Mutating a minibinder against an ESAT-6-like protein

The target is a bacterial ESAT-6-like protein: MADLLQVNYDEMQGIIKMLETEKGDIEQLFQQTRQMAESLHGSQWVGEAADRFFGEMNSFVFPRTQKMIYALDVAAGVAKQIVQIINQADEETKGFFTGIGG

The starting design is an 83-residue minibinder: MSEVEIFLRLAERAAERGDPEDAAAAVLFAQLLFLFEVLQSGDPEKYRAYREFGPPSREDLTSPESIKRALRDLRRFVRRVRR

A model of the two together, with the target as the first chain:
């Protein structure tokens, strides 16, 4: 039990870090890229091909990317809640033993 | 790992889990990221190569096979241009 719980805890911490890093990288790139795309469209790249490309960016790509960022944030939040439950149970156990010994 | 590679890997994971719309969106985002890399390089030959490569449309990215092909082609193109 304790060894399996510790292995799951370490794996969860690794997953949280990976999710937070990926979310942060994607979110930063998304915000910068959307801003640059808005400034490019209608200035440096014009015509029907450009309009179609940026139309797809605004109507499909950017909204789906936003949802993917949200999904990563939700996943990280759930993983953090699981860790908090484990930490709370562990702190309650430590408090019990510390109170007895101390 | 490069910014383009982040979205290429995101597209691969979406395709593996059977989500072609997320995969297509990630591929197209990676292509937009690479466009900005090319524009920021200030090299007109790279921009010409990008235009000749031509980004696929959403309509071109509707199946796992088309997504895998686009990913392979885009990776190869990115390596060629960065050389």
């Amino acid at each position: 039990m304790a060894d399996l719980l510790q292995v799951n805890y370490d794996e969860m911490q690794g997953i949280i870090k990976m999710l937070e890093t990926e979310k942060g990288d994607i979110e930063q790139l998304f915000q910068q890229t959307r801003q640059m795309a808005e400034s490019l469209h209608g200035s440096q790249w014009v015509g029907e091909a450009a309009d179609r490309f940026f139309g797809e960016m605004n109507s499909f790509v950017f909204p789906r990317t936003q949802k993917m960022i949200y999904a990563l944030d939700v996943a990280a939040g759930v993983a953090k809640q699981i860790v908090q439950i484990i930490n709370q149970a562990d702190e309650e156990t430590k408090g019990f033993f510390t109170g007895i010994g101390g | 790992m490069s910014e383009v590679e982040i979205f290429l890997r995101l597209a691969e994971r979406a395709a593996e889990r059977g989500d072609p719309e997320d995969a297509a969106a990630a591929v197209l985002f990676a292509q937009l990221l690479f466009l900005f890399e090319v524009l920021q390089s200030g090299d007109p030959e790279k921009y010409r190569a990008y235009r000749e490569f031509g980004p696929p449309s959403r309509e071109d990215l509707t199946s796992p096979e088309s997504i895998k092909r686009a990913l392979r082609d885009l990776r190869r193109f990115v390596r060629r241009v960065r050389r």

Every structure and binding verdict here comes from computation, with nothing measured at the bench.

Where does a variant with the binder mutations F29H and R58Y stand relative to the starting design? Behind it in predicted binding. The binder's Phe29, on helix 2, originally sits against the target's Phe30, Thr33, Val61, Phe62 and Thr65, while its loop residue Arg58 meets target Phe60 and makes a backbone hydrogen bond to Glu56. The variant cannot be placed reliably on the target. Histidine may be too polar for that largely hydrophobic patch, though either mutation could be responsible.

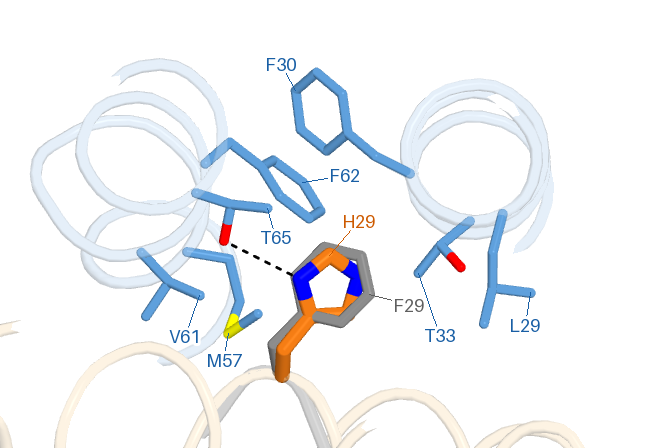
F29H, with the old side chain gray, the new one orange and target residues blue, including Phe30, Val61 and Phe62. Each close-up shows one of several predicted models, with close polar atoms joined by dashes; the text goes by what most predictions agree on, which may be fewer bonds.

Is the interaction likely to be reinforced by E3D and F29D? No, it is predicted to be badly undermined, and no dependable bound arrangement emerges. E3D shortens a helix 1 side chain that rests on target Leu29. F29D looks the costlier change, since it replaces an aromatic ring with a charge that would be hard to bury among nonpolar neighbors.

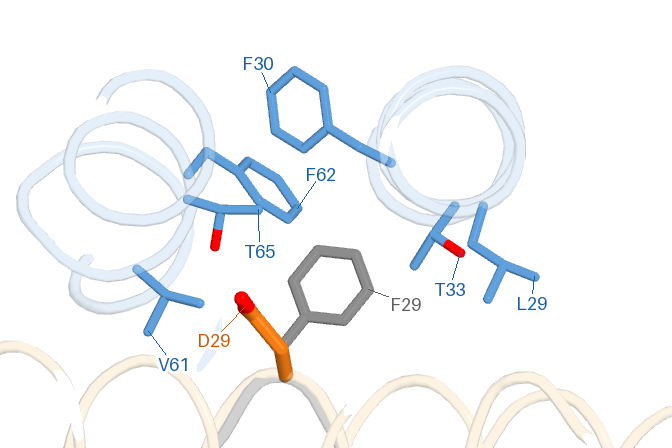
F29D laid onto the earlier design's pose, near target Phe30, Thr33, Val61 and Phe62.

Does pairing R13Y with R58K help or harm binding? It harms predicted binding. The binder's Arg13, on helix 1, forms a salt bridge with target Glu22 that neutral tyrosine cannot make, whereas lysine keeps the loop's positive charge. Losing the bridge is a plausible cause, but the variant's placement is uncertain and neither mutation is tested alone.

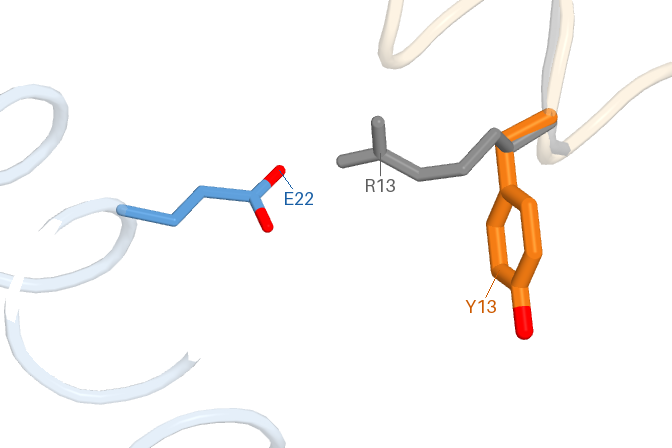
R13Y laid onto the earlier design's pose, with target Glu22.

Is binding diminished in the K68R variant? No, it is predicted to be enhanced, and this variant becomes the incumbent, the design on which the next mutations are made. Binder position 68 lies on helix 4, where neither lysine nor arginine keeps in touch with the target, so the contacts do not explain the gain.

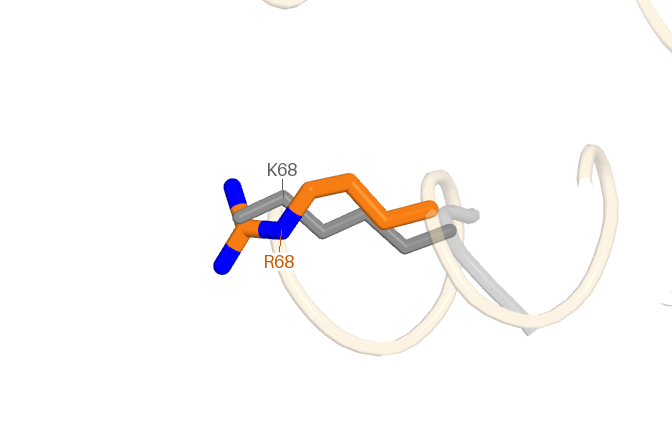
K68R, with no target residue close enough to draw.

Does Q40G undermine what the incumbent already does well? No, it builds on it in the prediction, and the mutation is kept. The binder's Gln40, on helix 2, only grazes target Met36, and glycine makes no lasting contact. Removing a polar side chain beside a hydrophobic residue might help, but that is a tentative reading.

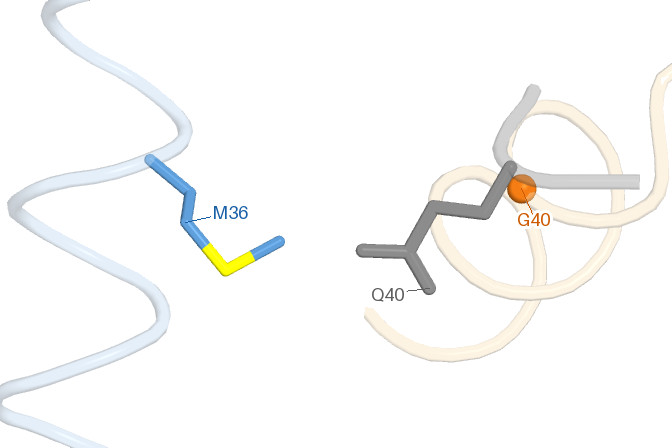
Q40G beside target Met36.

Does F29I raise, lower or preserve binding? It lowers predicted binding sharply. The binder's phenylalanine spans the patch around target Phe30, Val61 and Phe62, and with isoleucine there is no convincing model of the complex. Because this mutation comes alone, it suggests that being hydrophobic is not enough here: a shorter, branched side chain probably cannot match the reach and flat face of the ring.

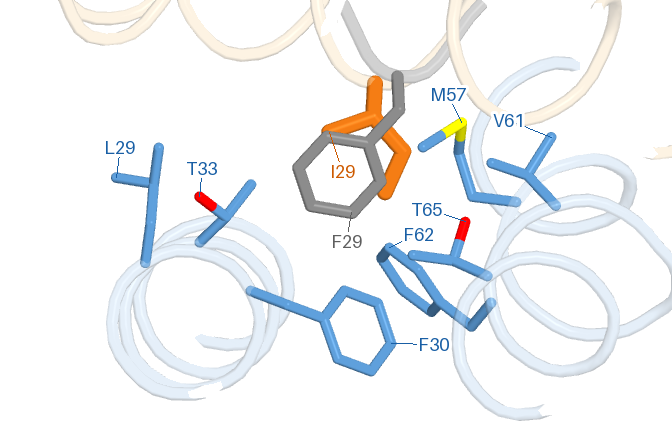
F29I among target residues including Phe30, Thr33, Val61 and Phe62.

Where does the variant with E21Y, A25E, L28W and F29W stand relative to the incumbent? Far behind in computed binding, with no trustworthy placement. In the incumbent, binder Glu21 forms a salt bridge with target Arg64, Ala25 lies against target Phe60 and Arg64, and Leu28 meets target Phe60 and Val61. The mutations remove that bridging charge, put an acid in alanine's place and enlarge both Leu28 and Phe29. Crowding along helix 2 seems likely, though no single culprit can be named.

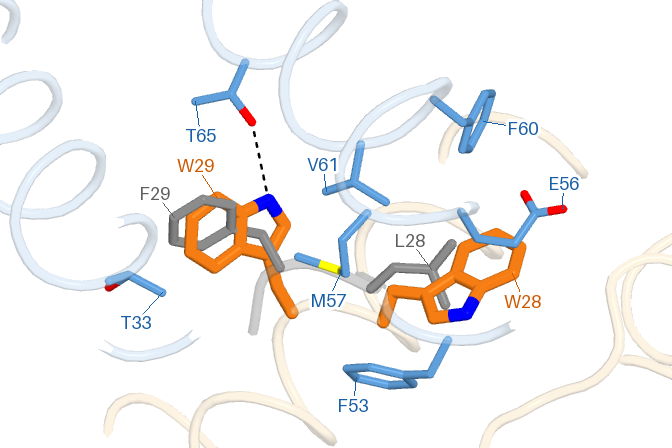
F29W and L28W, with target residues including Met57, Phe60 and Val61.

Is the interaction likely to be reinforced by L32A and R58V? Yes, it is modelled as stronger, and both mutations join the incumbent. At binder position 32, alanine keeps leucine's contacts with target Phe53 and Met57 but gives up Thr33 and Phe62. Binder Val58 still rests against target Glu56 and Phe60 and retains the backbone hydrogen bond, which evidently does not need arginine.

Nearby, binder Leu35 gains contact with target Trp45 and Phe53, and binder Phe36 also reaches Phe53, while binder Leu33 loses target Thr33. A smaller residue at position 32 may let helix 2 settle differently, but the credit belongs to the pair.

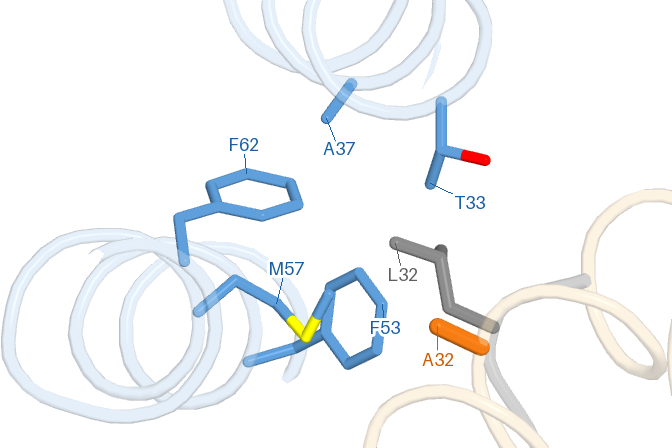
L32A, with target Thr33, Ala37, Phe53, Met57 and Phe62.

Does I6T help or harm binding? It harms it, by the prediction. The binder's Ile6, on helix 1, brushes target Asp25, Ile26 and Leu29. Threonine makes firmer contact with Leu29, and binder Phe29 picks up that residue too, so the contacts offer no clear explanation. Threonine's polarity or weaker preference for helices might matter.

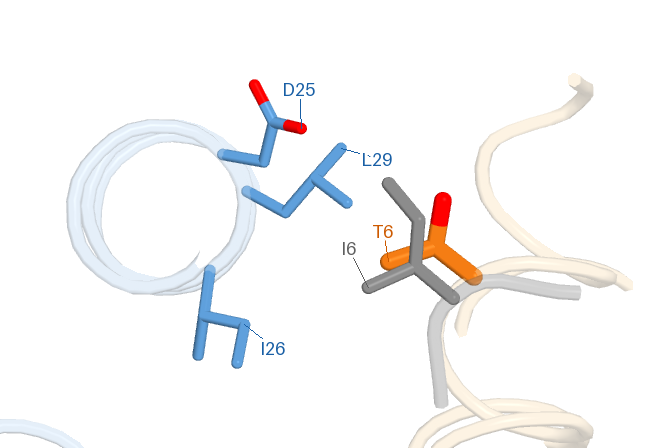
I6T beside target Asp25, Ile26 and Leu29.

Is binding diminished in the variant with E3P, A15L, A26Y and L39R? No, predicted binding is enhanced, and all four are carried forward. On the binder's helix 2, Tyr26 lies against target Met68 and Arg39 against target Leu40, residues their predecessors only skim. On helix 1, Pro3 keeps the contact with target Leu29, and position 15 stays out of the interface.

Longer side chains may cover these hydrophobic spots better, since even arginine has a nonpolar stem, but no mutation is isolated. The gain comes despite binder Asp19 losing its salt bridge to target Arg64, and binder Phe7 and Asp22 losing target Ile26 and Met68, respectively.

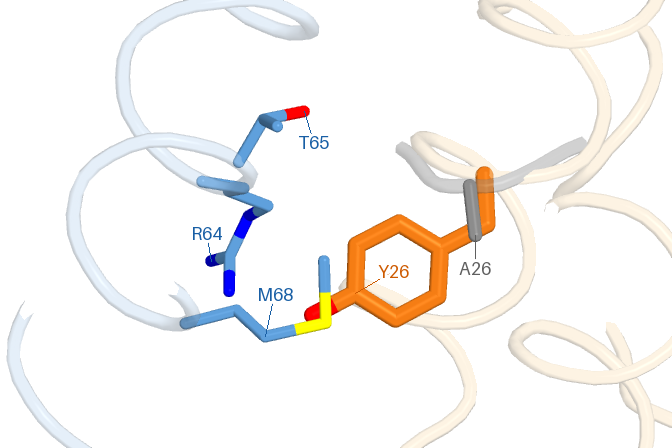
A26Y, with target Arg64, Thr65 and Met68.

Does R51V undermine what the incumbent does well? Yes, it weakens expected binding. Binder position 51, on helix 3, has no persistent target contact with either side chain. The cause may be indirect, perhaps valine's poorer fit to a helix.

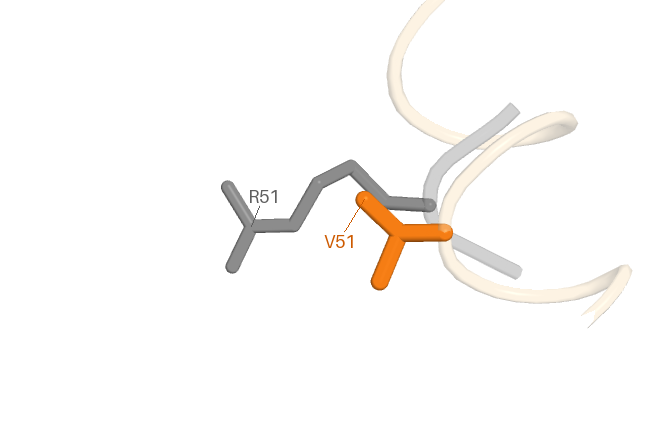
R51V, with no target residue near enough to show.

Does I67V raise, lower or preserve binding? It roughly preserves predicted binding, and the incumbent stays. The mutation trims a carbon from a residue on the binder's helix 4 that does not engage the target before or after.

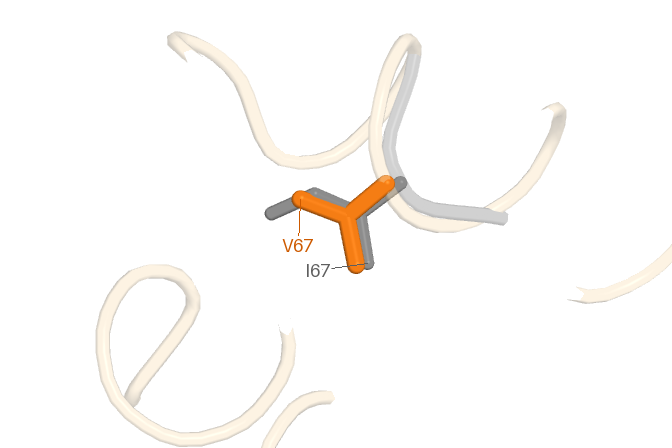
I67V, with no target residue in drawing range.

Where does the D73E variant stand relative to the incumbent? About level in computed binding, so it is not adopted. This helix 4 side chain grows slightly longer, keeps its negative charge and still has no regular partner on the target.

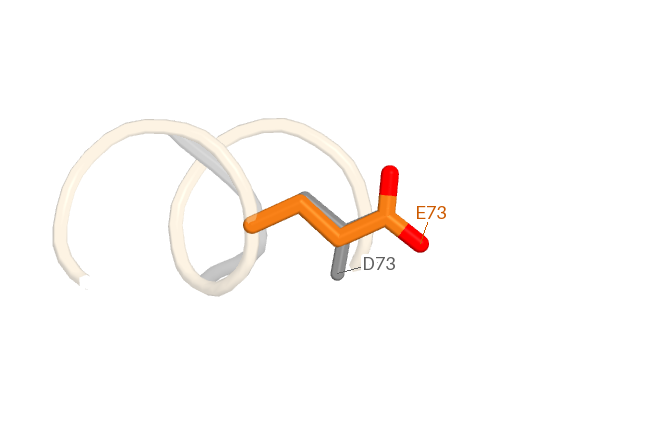
D73E, with no target residue close enough to appear.

Is the interaction likely to be reinforced by E21S, F36P, G40K and V58A? No, it is predicted to be severely undermined, leaving the bound arrangement unresolved. Serine removes the binder charge at position 21 that pairs with target Arg64. Proline removes the Phe36 ring from target Thr33, Met36, Ala37, Leu40 and Phe53, and may kink helix 2. That makes it the leading suspect, although the new lysine and the smaller loop residue could contribute.

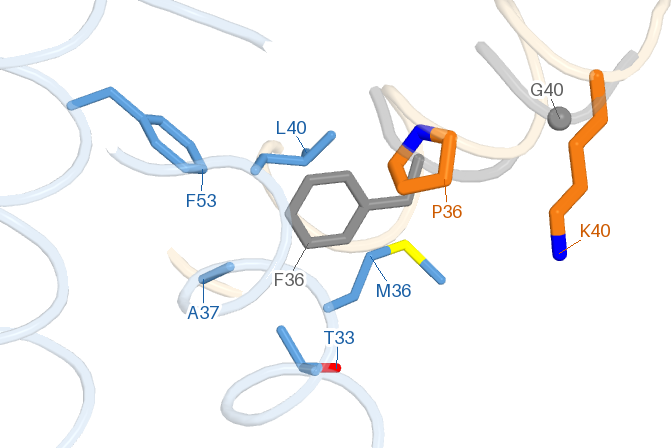
F36P and G40K laid onto the earlier design's pose, near target Met36, Leu40 and Phe53.

Do P3A, F7L, L10P and A25M together help or harm binding? They greatly harm predicted binding. Binder Leu10 lies against target Ile26 and Met68, whereas proline merely grazes Glu22. Binder Ala3 and Leu7 still meet target Leu29, but position 7 loses Thr65, which binder Met25 now reaches alongside Phe60 and Arg64.

Among other shifts, binder Phe29 trades target Phe62 for Leu29, and binder Ile6 and Tyr26 gain target Asp25 and Ile26, respectively. A proline well inside helix 1 plausibly does damage that one near its start, at position 3, does not, though the mutations cannot be separated.

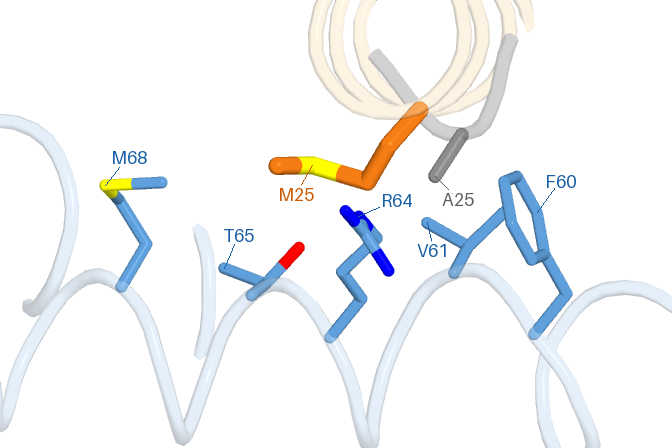
A25M, with target Phe60, Val61, Arg64, Thr65 and Met68.

Is binding diminished in the L28F variant? Yes, predicted binding is greatly diminished. The binder's Leu28 fits against target Phe60 and Val61, and this single mutation leaves no reliable complex. Phenylalanine is also hydrophobic, so the trouble is probably its bulk or rigid shape, which would fit the earlier variant with tryptophan here.

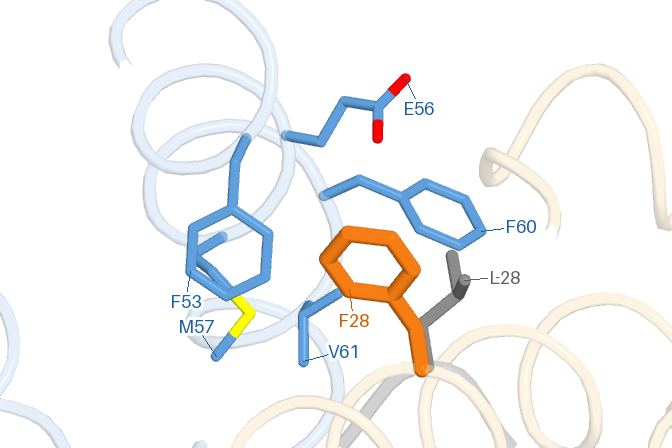
L28F, with target residues including Met57, Phe60 and Val61.

Do I6V, L28W, F29S and F36D undermine what the incumbent does well? Yes, drastically in the prediction, and the variant finds no credible position on the target. Binder Ile6 has only a glancing contact with target Leu29, so the other mutations are likelier causes. They enlarge Leu28 beside target Phe60 and swap the Phe29 and Phe36 rings for small polar or charged groups facing hydrophobic surface.

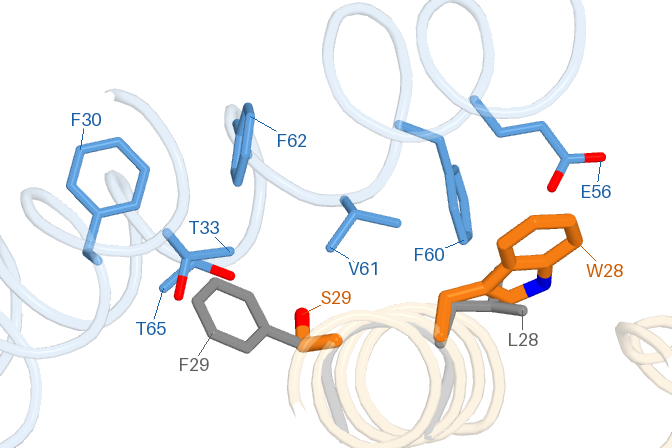
F29S and L28W laid onto the earlier design's pose, near target Phe30, Phe60, Val61 and Phe62.

The best design overall carries E3P, A15L, A26Y, L32A, L39R, Q40G, R58V and K68R. It is predicted to bind far better than the start, with a confidently modelled interface.

Its sequence is: MSPVEIFLRLAERALERGDPEDAAAYVLFAQALFLFEVRGSGDPEKYRAYREFGPPSVEDLTSPESIRRALRDLRRFVRRVRR

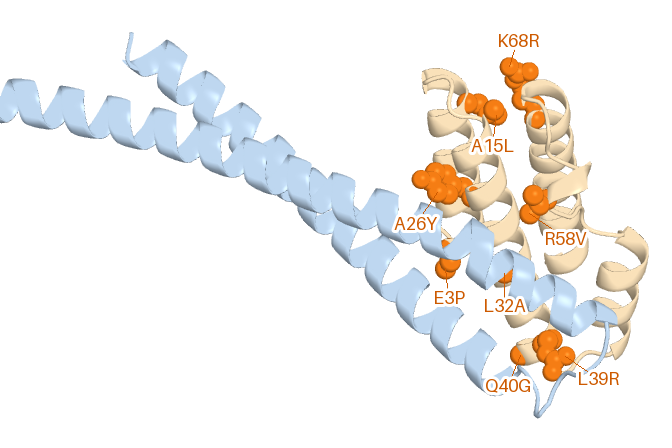
The final complex, with the target pale blue, the binder pale orange and side chains that differ from the start as orange spheres.

Against this target, the predictions favor a closely fitted hydrophobic face on the binder's helix 2. The clearest preferences are phenylalanine at 29, against target Phe30, Val61 and Phe62, and leucine at 28, against target Phe60 and Val61. Evidence from combined mutations also supports Phe36 on the patch around target Leu40 and Phe53, small alanines at 25 and 32, and longer side chains at 26 and 39 to reach target Met68 and Leu40. Binder Leu35 extends this face to target Trp45.

Around that core, the favored binder keeps hydrophobic Phe7 and Leu10 on helix 1, acidic Glu21 and Asp22 opposite target Arg64, and basic Arg13 opposite target Glu22. Valine at 58 suffices for the backbone hydrogen bond to target Glu56. Binder Gly40, Arg51 and Arg68 are preferred for reasons the contacts leave open, as is isoleucine over threonine at 6. The predictions argue against polar or charged replacements for the core rings, isoleucine at 29, aromatic bulk at 28, and proline deep within either contacting helix.